User: A phenylalanine near the end of a target helix sits among this antibody's light-chain side chains. The target is a bacterial transposase putative helix-turn-helix domain-containing protein.

Target sequence: MIRAKKVRLRPTEEQEKQLWQSAGTARWIFNWTLKMQEMNHRFSGKFIANNNLRKHITKMKKRPKYAWLNHVSNNIAKQAVKDACDVYKKWFDGQKSFKG

Starting antibody Fv: VH: QVQLQQSDAELVKPGASVKISCKASGYTFTSYNIHWAKQKPEQGLEWIGYIDPKRGSTKYNEKFKGKATLTADKSSSTAYMQLNSLTSEDSAVYFCKRTSSPHWGQGTTLTVSS VL: DIQMTQSPASLSVSVGETVTITCRASENVDYSLAWYQQKQGKSPQLLVYALGLRSDGVPSRFSGSGSGTQYSLKINSLQSEDFGSYYCQHSSSRDMTFGGGTRLEIK

Here is the predicted structure of the unmutated complex.
């Protein structure tokens, strides 16, 4: 899970605001990725590789409805997707081991 | 690969019962629920219910309680649906489907005829 | 129980046209929705699901969209092999609910 971190940058209220906006967007991308993994498993039984989901986000960013996703750098978005995929993969692998 | 093979078409008389099978292969049978659906000619799909093959527990669409009985045999990796007190309204194609899979059984046509 | 209302019930269209089929849920289904194609005499086949994820082998002319209670399947530049029936389906961990279907016929 990605968590916002409080950064001590006294001269820049704008930097603090940008950090909180980025953390909120990164958290959304993380949760969205978990949801997409869950839905893909529910309908197809498979795991989606993180690079495929990152391509989907890149396409979404081009649409007006999702333009706010550009509040984070590409690196932060990439890491949020990877972190969520890693979390889900542990659950996915555990289900195989536990269920058979 | 995941495969669900259903039993052959059935022609039966009103009032009788029928038992349709769905044999699973390509995965661990007890790890996934099996759903059943009904489709009358030129009509939509209706969900009947599911069975958890590991526990034997079931859930039914209220419309099919008393009509359908779902069972599973772990040793043969086969799910069964029994339909009771058949009428012409039960004439349909019946499908089985595994959860967490895009695959369906091929369907079993039931014709109830006097 | 969630009700799925699908429209239209049928369409008569020509090859090359673009069609949109809609599915409305009685409550928020949070992207837990899929679209199936069914050819006469065959089992349903998964097309698209969630936020437009396509099943393997499904052409890019099929796209899904929507959120909350309203979802759509769009077929661009319809091909002759696209005629048949289409169903939306909501799936929870325990239940399945189908829309009433849309029969797509050649004009």
């Amino acid at each position: 899970m990605i968590r916002a971190k409080k950064v001590r940058l006294r001269p820049t209220e704008e930097q603090e605001k940008q950090l909180w906006q980025s953390a909120g967007t990164a958290r959304w991308i993380f949760n969205w990725t978990l949801k997409m993994q869950e839905m893909n498993h529910r309908f197809s039984g498979k795991f989606i590789a993180n690079n495929n989901l990152r391509k989907h986000i890149t396409k979404m960013k081009k649409r007006p409805k999702y333009a706010w996703l550009n509040h984070v750098s590409n690196n932060i978005a990439k890491q949020a997707v990877k972190d969520a995929c890693d979390v889900y993969k542990k659950w996915f692998d555990g289900q195989k081991s536990f269920k058979g | 690969q995941v495969q669900l093979q259903q039993s052959d078409a059935e022609l039966v008389k009103p009032g009788a019962s029928v038992k349709i099978s769905c044999k699973a292969s390509g995965y661990t049978f007890t790890s996934y629920n099996i759903h059943w659906a009904k489709q009358k000619p030129e009509q939509g799909l209706e969900w009947i219910g599911y069975i958890d093959p590991k526990r034997g527990s079931t859930k039914y669409n209220e419309k099919f309680k008393g009509k359908a009985t779902l069972t599973a045999d772990k040793s043969s990796s086969t799910a069964y649906m029994q339909l009771n007190s058949l009428t012409s309204e039960d004439s349909a194609v019946y499908f089985c489907k595994r959860t967490s899979s895009p695959h369906w059984g091929q369907g079993t046509t039931l014709t109830v005829s006097s | 129980d969630i009700q799925m209302t699908q429209s239209p019930a049928s369409l008569s269209v020509s090859v090359g046209e673009t069609v949109t089929i809609t599915c409305r849920a009685s409550e928020n289904v949070d992207y837990s929705l899929a679209w199936y194609q069914q050819k006469q005499g065959k089992s349903p086949q998964l097309l698209v699901y969630a936020l437009g994820l396509r099943s393997d082998g499904v052409p890019s002319r099929f796209s899904g969209s929507g959120s909350g209670t309203q979802y759509s399947l769009k077929i661009n530049s319809l091909q002759s092999e696209d005629f048949g029936s289409y169903y939306c389906q909501h799936s929870s961990s325990r239940d399945m609910t189908f829309g009433g279907g849309t029969r797509l016929e050649i004009k």

What surrounds that phenylalanine?

Reply: Target F43 rests against light A34, L46, Y49 and S91. Beside it, target R42 hydrogen-bonds with light S32, while light A50 covers target M36 and M39. Numbering runs sequentially along each chain, and residues marked heavy or light are the antibody's. Every structure and binding effect here is computed, not measured.

User: Light S91, in CDR-L3, touches target F43 and makes a backbone hydrogen bond to R42. Does light S91->L lose affinity?

Reply: Yes, predicted affinity falls sharply. The mutant has no reliable pose from which to read contacts. A branched, nonpolar side chain may fit poorly beside target R42 and F43.

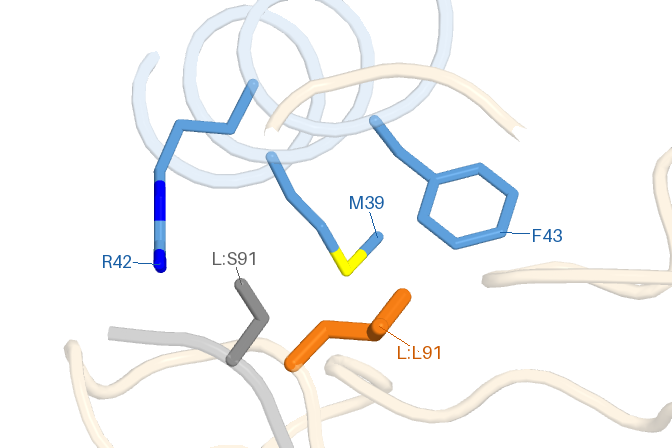
Light S91->L, with the old side chain gray, the new one orange and target M39, R42 and F43 blue. These views use one predicted model apiece and draw its polar contacts as dashes; the text goes by what most predictions agree on, which may be fewer bonds.

User: Light Y49, in the framework, lies against target N40 and F43 and hydrogen-bonds to N40. Predict the effect of light Y49->K on complex formation.

Reply: It is predicted to be about unaffected. Lysine keeps target F43 but loses N40. The pose shifts, taking light A50 off target M36 and M39 while heavy S100 gains hydrogen bonds to target H41. These changes may cancel out.

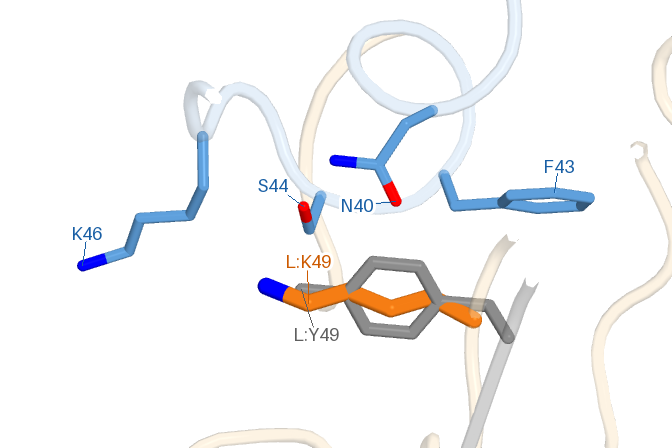
Light Y49->K near target N40, F43, S44 and K46, with the old binder laid onto the new pose.

User: Heavy S101, in CDR-H3, only grazes target R42 through G45. Explain what heavy S101->I does to binding.

Reply: It severely impairs predicted binding, leaving no dependable pose. There may be too little room for isoleucine where the target helix ends.

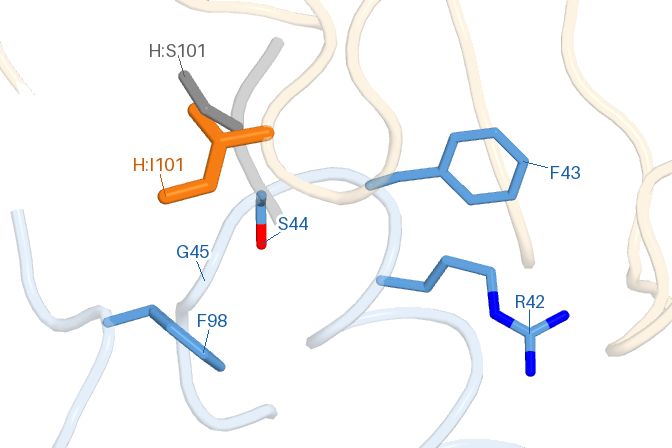
Heavy S101->I beside target R42 through G45 and F98.

User: Light D56, in CDR-L2, forms a salt bridge with target K46. Does light D56->K help or hurt?

Reply: Neither, by prediction. The bridge disappears and lysine finds no lasting partner. That pairing probably adds little, as is common when water competes for the charges.

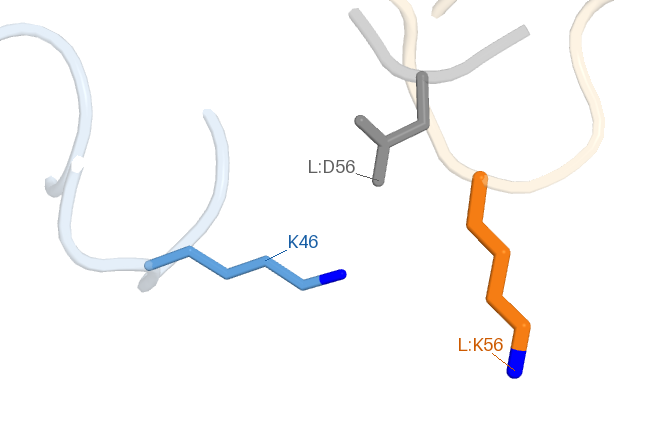
Light D56->K and target K46.

User: Light D30, in CDR-L1, forms a salt bridge with target K35. In CDR-L3, light Q89 brushes target F43, light S91 contacts R42 and F43, and light S92 brushes R42. Is light D30->S/Q89->E/S91->D/S92->F worth pursuing?

Reply: No, it is predicted to bind worse. Light D91 forms a salt bridge with target R42, and light F92 leans on the same arginine, while light E89 still only brushes F43. Light S30 loses target K35, and light A50 loses M36. No single substitution can be blamed.

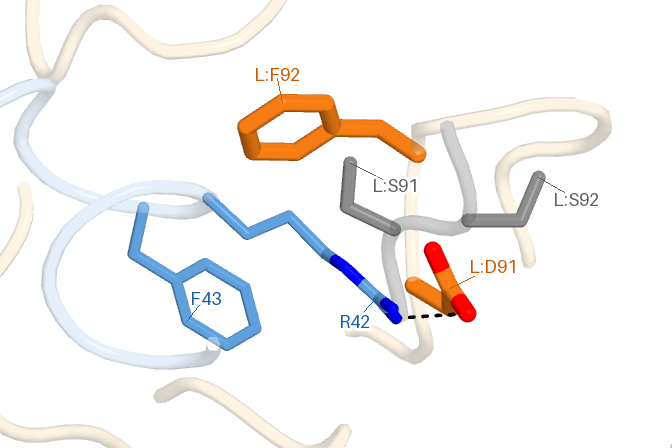
Light S91->D/S92->F with target R42 and F43.

User: Returning to light Y49 and its contacts with target N40 and F43, is light Y49->H a favourable change?

Reply: It is predicted to be neutral. Histidine keeps the hydrogen bond to target N40 and touches M39 and F43. Heavy S100 gains target H41 and light L51 gains H56, but light A50 loses M36 and M39. The smaller ring seems an adequate replacement.

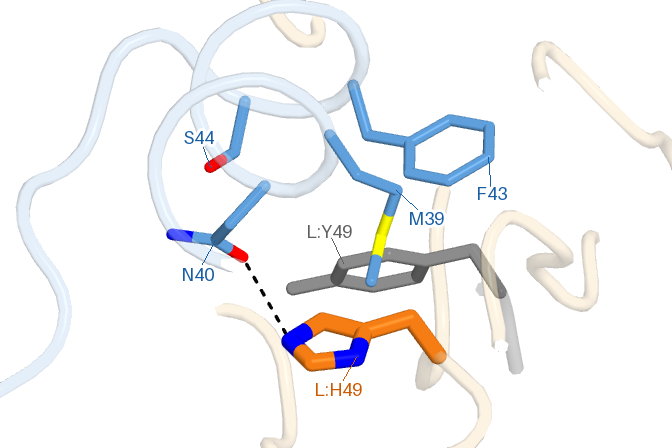
Light Y49->H among target M39, N40, F43 and S44.

User: Does light S91->E, replacing the serine against target R42 and F43, lose affinity?

Reply: No, predicted affinity is preserved. Glutamate keeps the backbone hydrogen bond and lies against both residues, while heavy S100 meets target H41. Size alone therefore seems not to explain the leucine result. Polarity or shape probably matters.

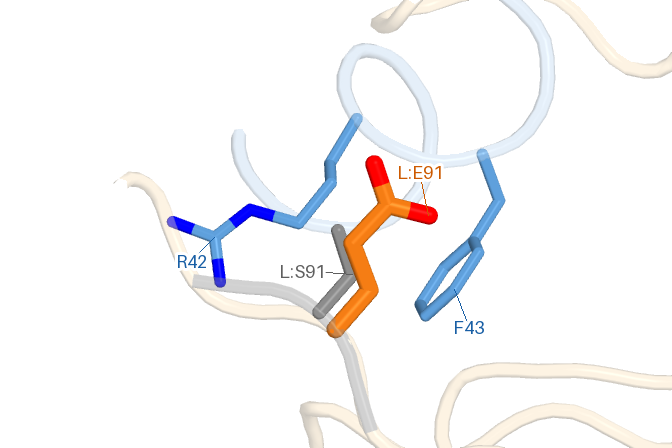
Light S91->E beside target R42 and F43.

User: Light Y49->P removes the aromatic ring lying on target N40 and F43. What do you predict for complex formation?

Reply: Little change is expected. Proline touches target N40 but loses the hydrogen bond and F43, while light L46 picks up target S44. The tyrosine appears dispensable.

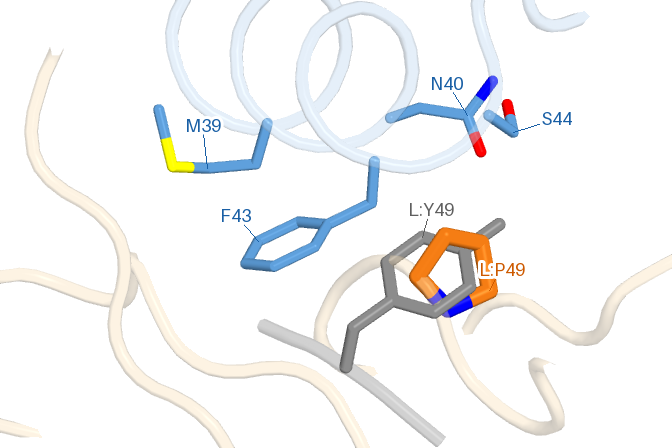
Light Y49->P with target M39, N40, F43 and S44.

User: Heavy S100, in CDR-H3, skims target H41, R42, S44 and G45. What does heavy S100->T do to binding?

Reply: It leaves predicted binding about unchanged. Threonine settles against target H41 and R42, but the extra methyl group apparently buys little.

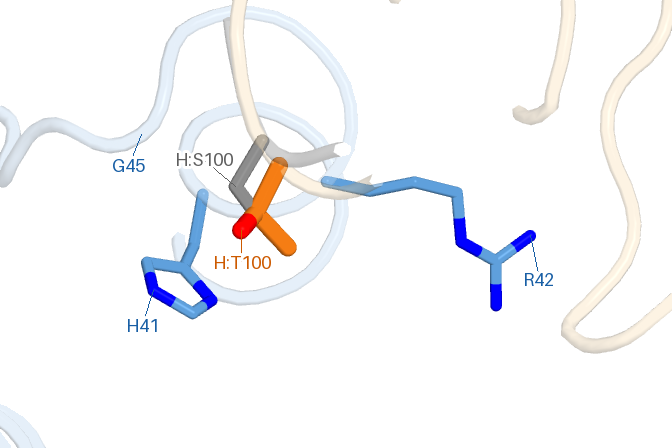
Heavy S100->T near target H41, R42 and G45.

User: Heavy P102, in the same loop, rests on target S44. Does heavy P102->R help or hurt?

Reply: It hurts predicted binding. The contact with target S44 goes, and arginine lands near target K46. Repulsion between the positive charges, perhaps with the loss of proline's rigidity, likely outweighs a new contact between heavy S100 and target H41.

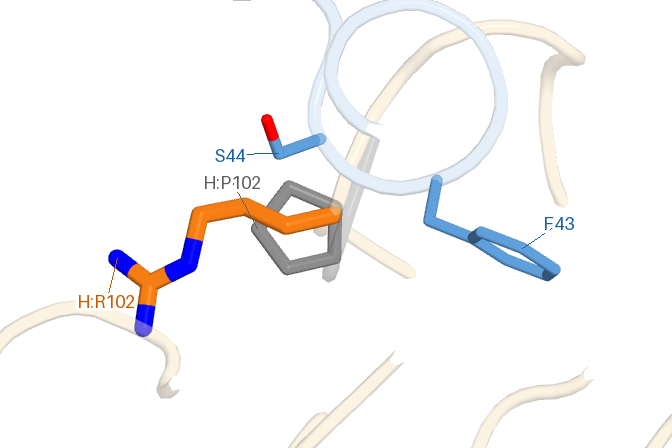
Heavy P102->R beside target F43 and S44.

User: Heavy S101 grazes target R42 through G45, light D30 pairs with K35, light A50 covers M36 and M39, and light S91 meets R42 and F43. Is heavy S101->D/light D30->E/light A50->E/light S91->T worth pursuing?

Reply: No, it is predicted to bind far worse, with no credible pose. A charge against the target's methionines could be costly, as could crowding at heavy 101, but this mutant cannot separate the causes.

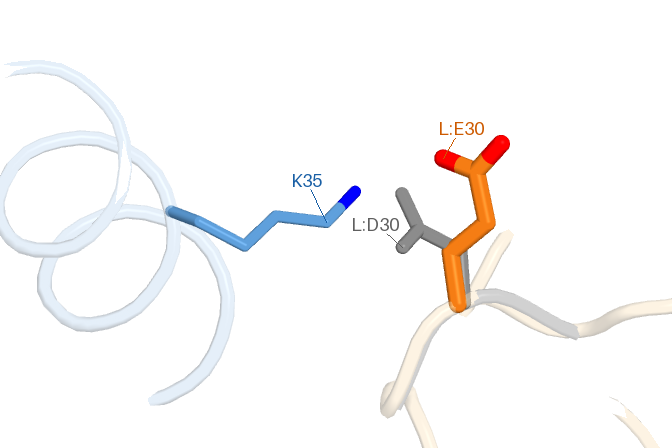
Light D30->E near target K35, with the mutant laid onto the earlier design's pose.

User: Consider heavy S101->D/light Y31->S/light L51->Y/light Q89->N. Heavy S101 skims the target's helix end, light Y31 brushes target M39 and Y66, light L51 has no steady partner, and light Q89 brushes F43. Is this favourable?

Reply: No, it is predicted to be strongly unfavourable, again without a reliable pose. Those faint contacts do not explain it. Heavy S101->D is a suspect, given the isoleucine result, but it is not tested alone.

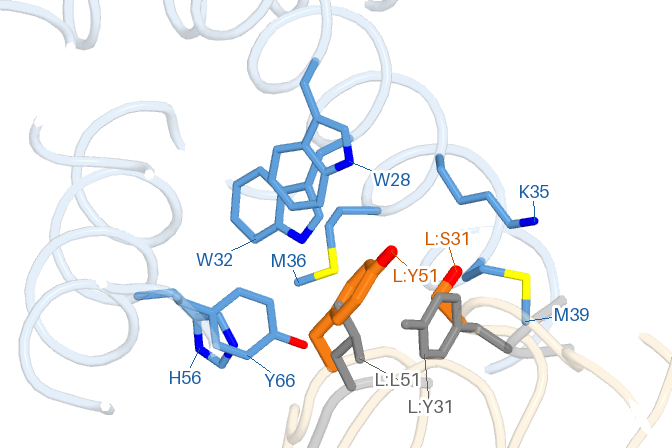
Light L51->Y/Y31->S near target W32, M36, M39, H56 and Y66.

User: Light D30->N removes the charge that pairs with target K35. Does this mutant lose affinity against the starting design?

Reply: No, it gains predicted affinity and becomes the best design so far. Asparagine only grazes target K35, M36 and M39, and the pose shifts. Heavy S100 now hydrogen-bonds to target H41 and light Y31 to H56, while light Y49 loses N40 and light A50 loses M36. The gain may come from this repositioning.

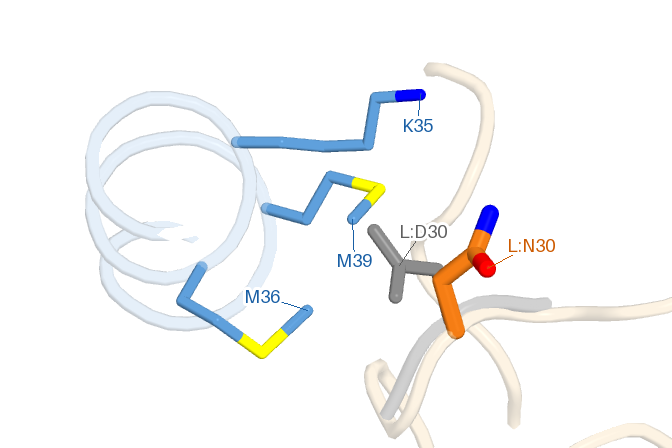
Light D30->N near target K35, M36 and M39, with the old binder laid onto the new pose.

User: With light N30 kept, heavy S100 hydrogen-bonds to target H41 and, backbone to backbone, with R42. Predict the effect of heavy S100->N on complex formation.

Reply: It is predicted to be favoured, and the substitution is carried forward. Asparagine keeps both bonds, adds one to the backbone of target H41, and nestles against H41 and R42. Threonine made similar packing contacts without benefit in the starting design, so the amide's hydrogen bonding is the likelier cause.

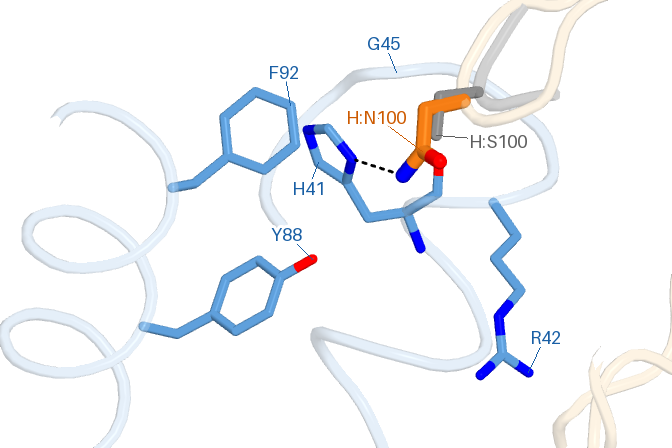
Heavy S100->N with target H41, R42, G45, Y88 and F92.

User: Heavy S31, in CDR-H1, now grazes target K99. Light Y49 contacts target F43 and S44, light S91 contacts M39, R42 and F43, and light S93 makes a backbone hydrogen bond to R42. Explain what heavy S31->D/light Y49->W/light S91->I/light S93->N does.

Reply: It greatly impairs predicted binding, and no trustworthy pose emerges. Isoleucine at light 91 recalls the poorly tolerated leucine, though any of the other substitutions could contribute.

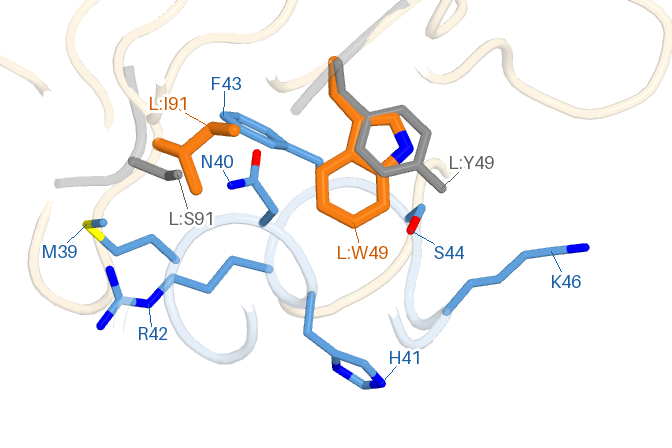
Light Y49->W/S91->I near target M39 through S44 and K46, with the mutant laid onto the earlier design's pose.

User: In the best design so far, light L51 of CDR-L2 lies against target M36, L53 and H56. Does light L51->D help or hurt?

Reply: It helps predicted binding and is kept. Aspartate stays against target M36, makes a backbone hydrogen bond to H56 and forms a salt bridge with R63. The pose shifts, bringing heavy S31 and Y32 to target F98 and heavy T99 to target G100. Heavy Y32 leaves target F92, and light Y31 leaves H56. An acid plausibly suits this basic patch, though the shift may also contribute.

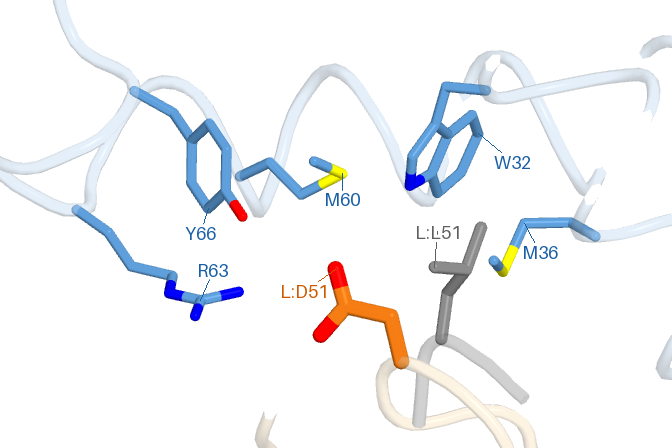
Light L51->D near target W32, M36, M60, R63 and Y66, with the old binder laid onto the new pose.

User: Heavy S31 now shares a backbone hydrogen bond with target F98, and heavy T99 touches target K99 and G100. Light Y31 lies on target K35 and M36, and light S91 meets R42 and F43. Is heavy S31->D/heavy T99->S/light Y31->W/light S91->D worth pursuing?

Reply: Yes, it is predicted to bind better and is carried forward. Light W31 lies against target W32 and M36, and light D91 presses on R42 and F43 while keeping the backbone bond. Heavy D31 only skims target K96 through K99, and heavy S99 has no stable contact.

Elsewhere, heavy N100 trades its backbone bond with target R42 for one with G45 and loses its packing against H41. Light N30 gains target K35, and light L53 loses N40. The broader aromatic ring and the acid near target R42 may both help, but neither is isolated.

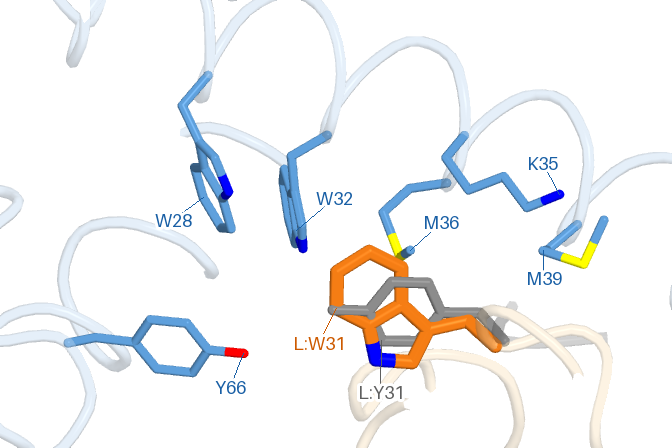
Light Y31->W among target W28, W32, K35, M36, M39 and Y66.

User: Which design is best overall?

Reply: That last mutant, which is predicted to bind far better than the start. It carries heavy S31->D/T99->S/S100->N and light D30->N/Y31->W/L51->D/S91->D.

Final sequence: VH: QVQLQQSDAELVKPGASVKISCKASGYTFTDYNIHWAKQKPEQGLEWIGYIDPKRGSTKYNEKFKGKATLTADKSSSTAYMQLNSLTSEDSAVYFCKRSNSPHWGQGTTLTVSS VL: DIQMTQSPASLSVSVGETVTITCRASENVNWSLAWYQQKQGKSPQLLVYADGLRSDGVPSRFSGSGSGTQYSLKINSLQSEDFGSYYCQHDSSRDMTFGGGTRLEIK

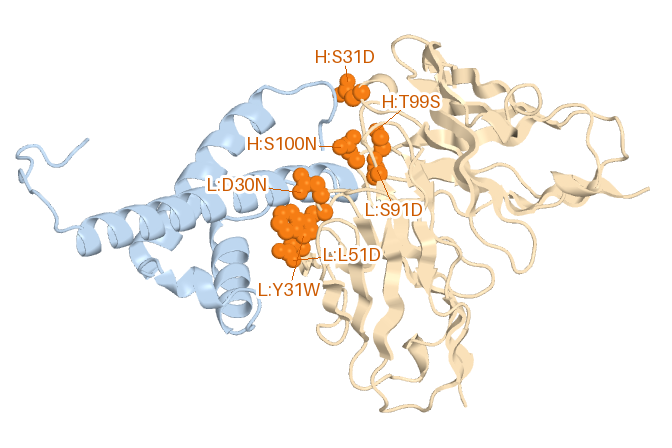
The whole final complex, with the target pale blue, the binder pale orange and side chains that differ from the start as orange spheres.

User: What does this target want from a binder?

Reply: The predictions favour a snug pocket for target F43, lined by light A34, L46, Y49 and D91, with light S32 and D91 hydrogen-bonding to target R42. The target's nonpolar patch of W32, M36, M39 and I48 is covered by light W31, A50 and L53.

The clearest predicted gains come from polar side chains around that core. They are an amide at heavy 100 that bonds to target H41, a neutral amide at light 30, and an aspartate at light 51. In the final model, that aspartate hydrogen-bonds to target W32 and Y66 instead of pairing with R63.

Light 49 tolerates several side chains, and the starting salt bridges to target K35 and K46 appear dispensable. The predictions favour keeping serine at heavy 101, and avoiding branched hydrophobic residues at light 91 and a positive charge at heavy 102, near target K46.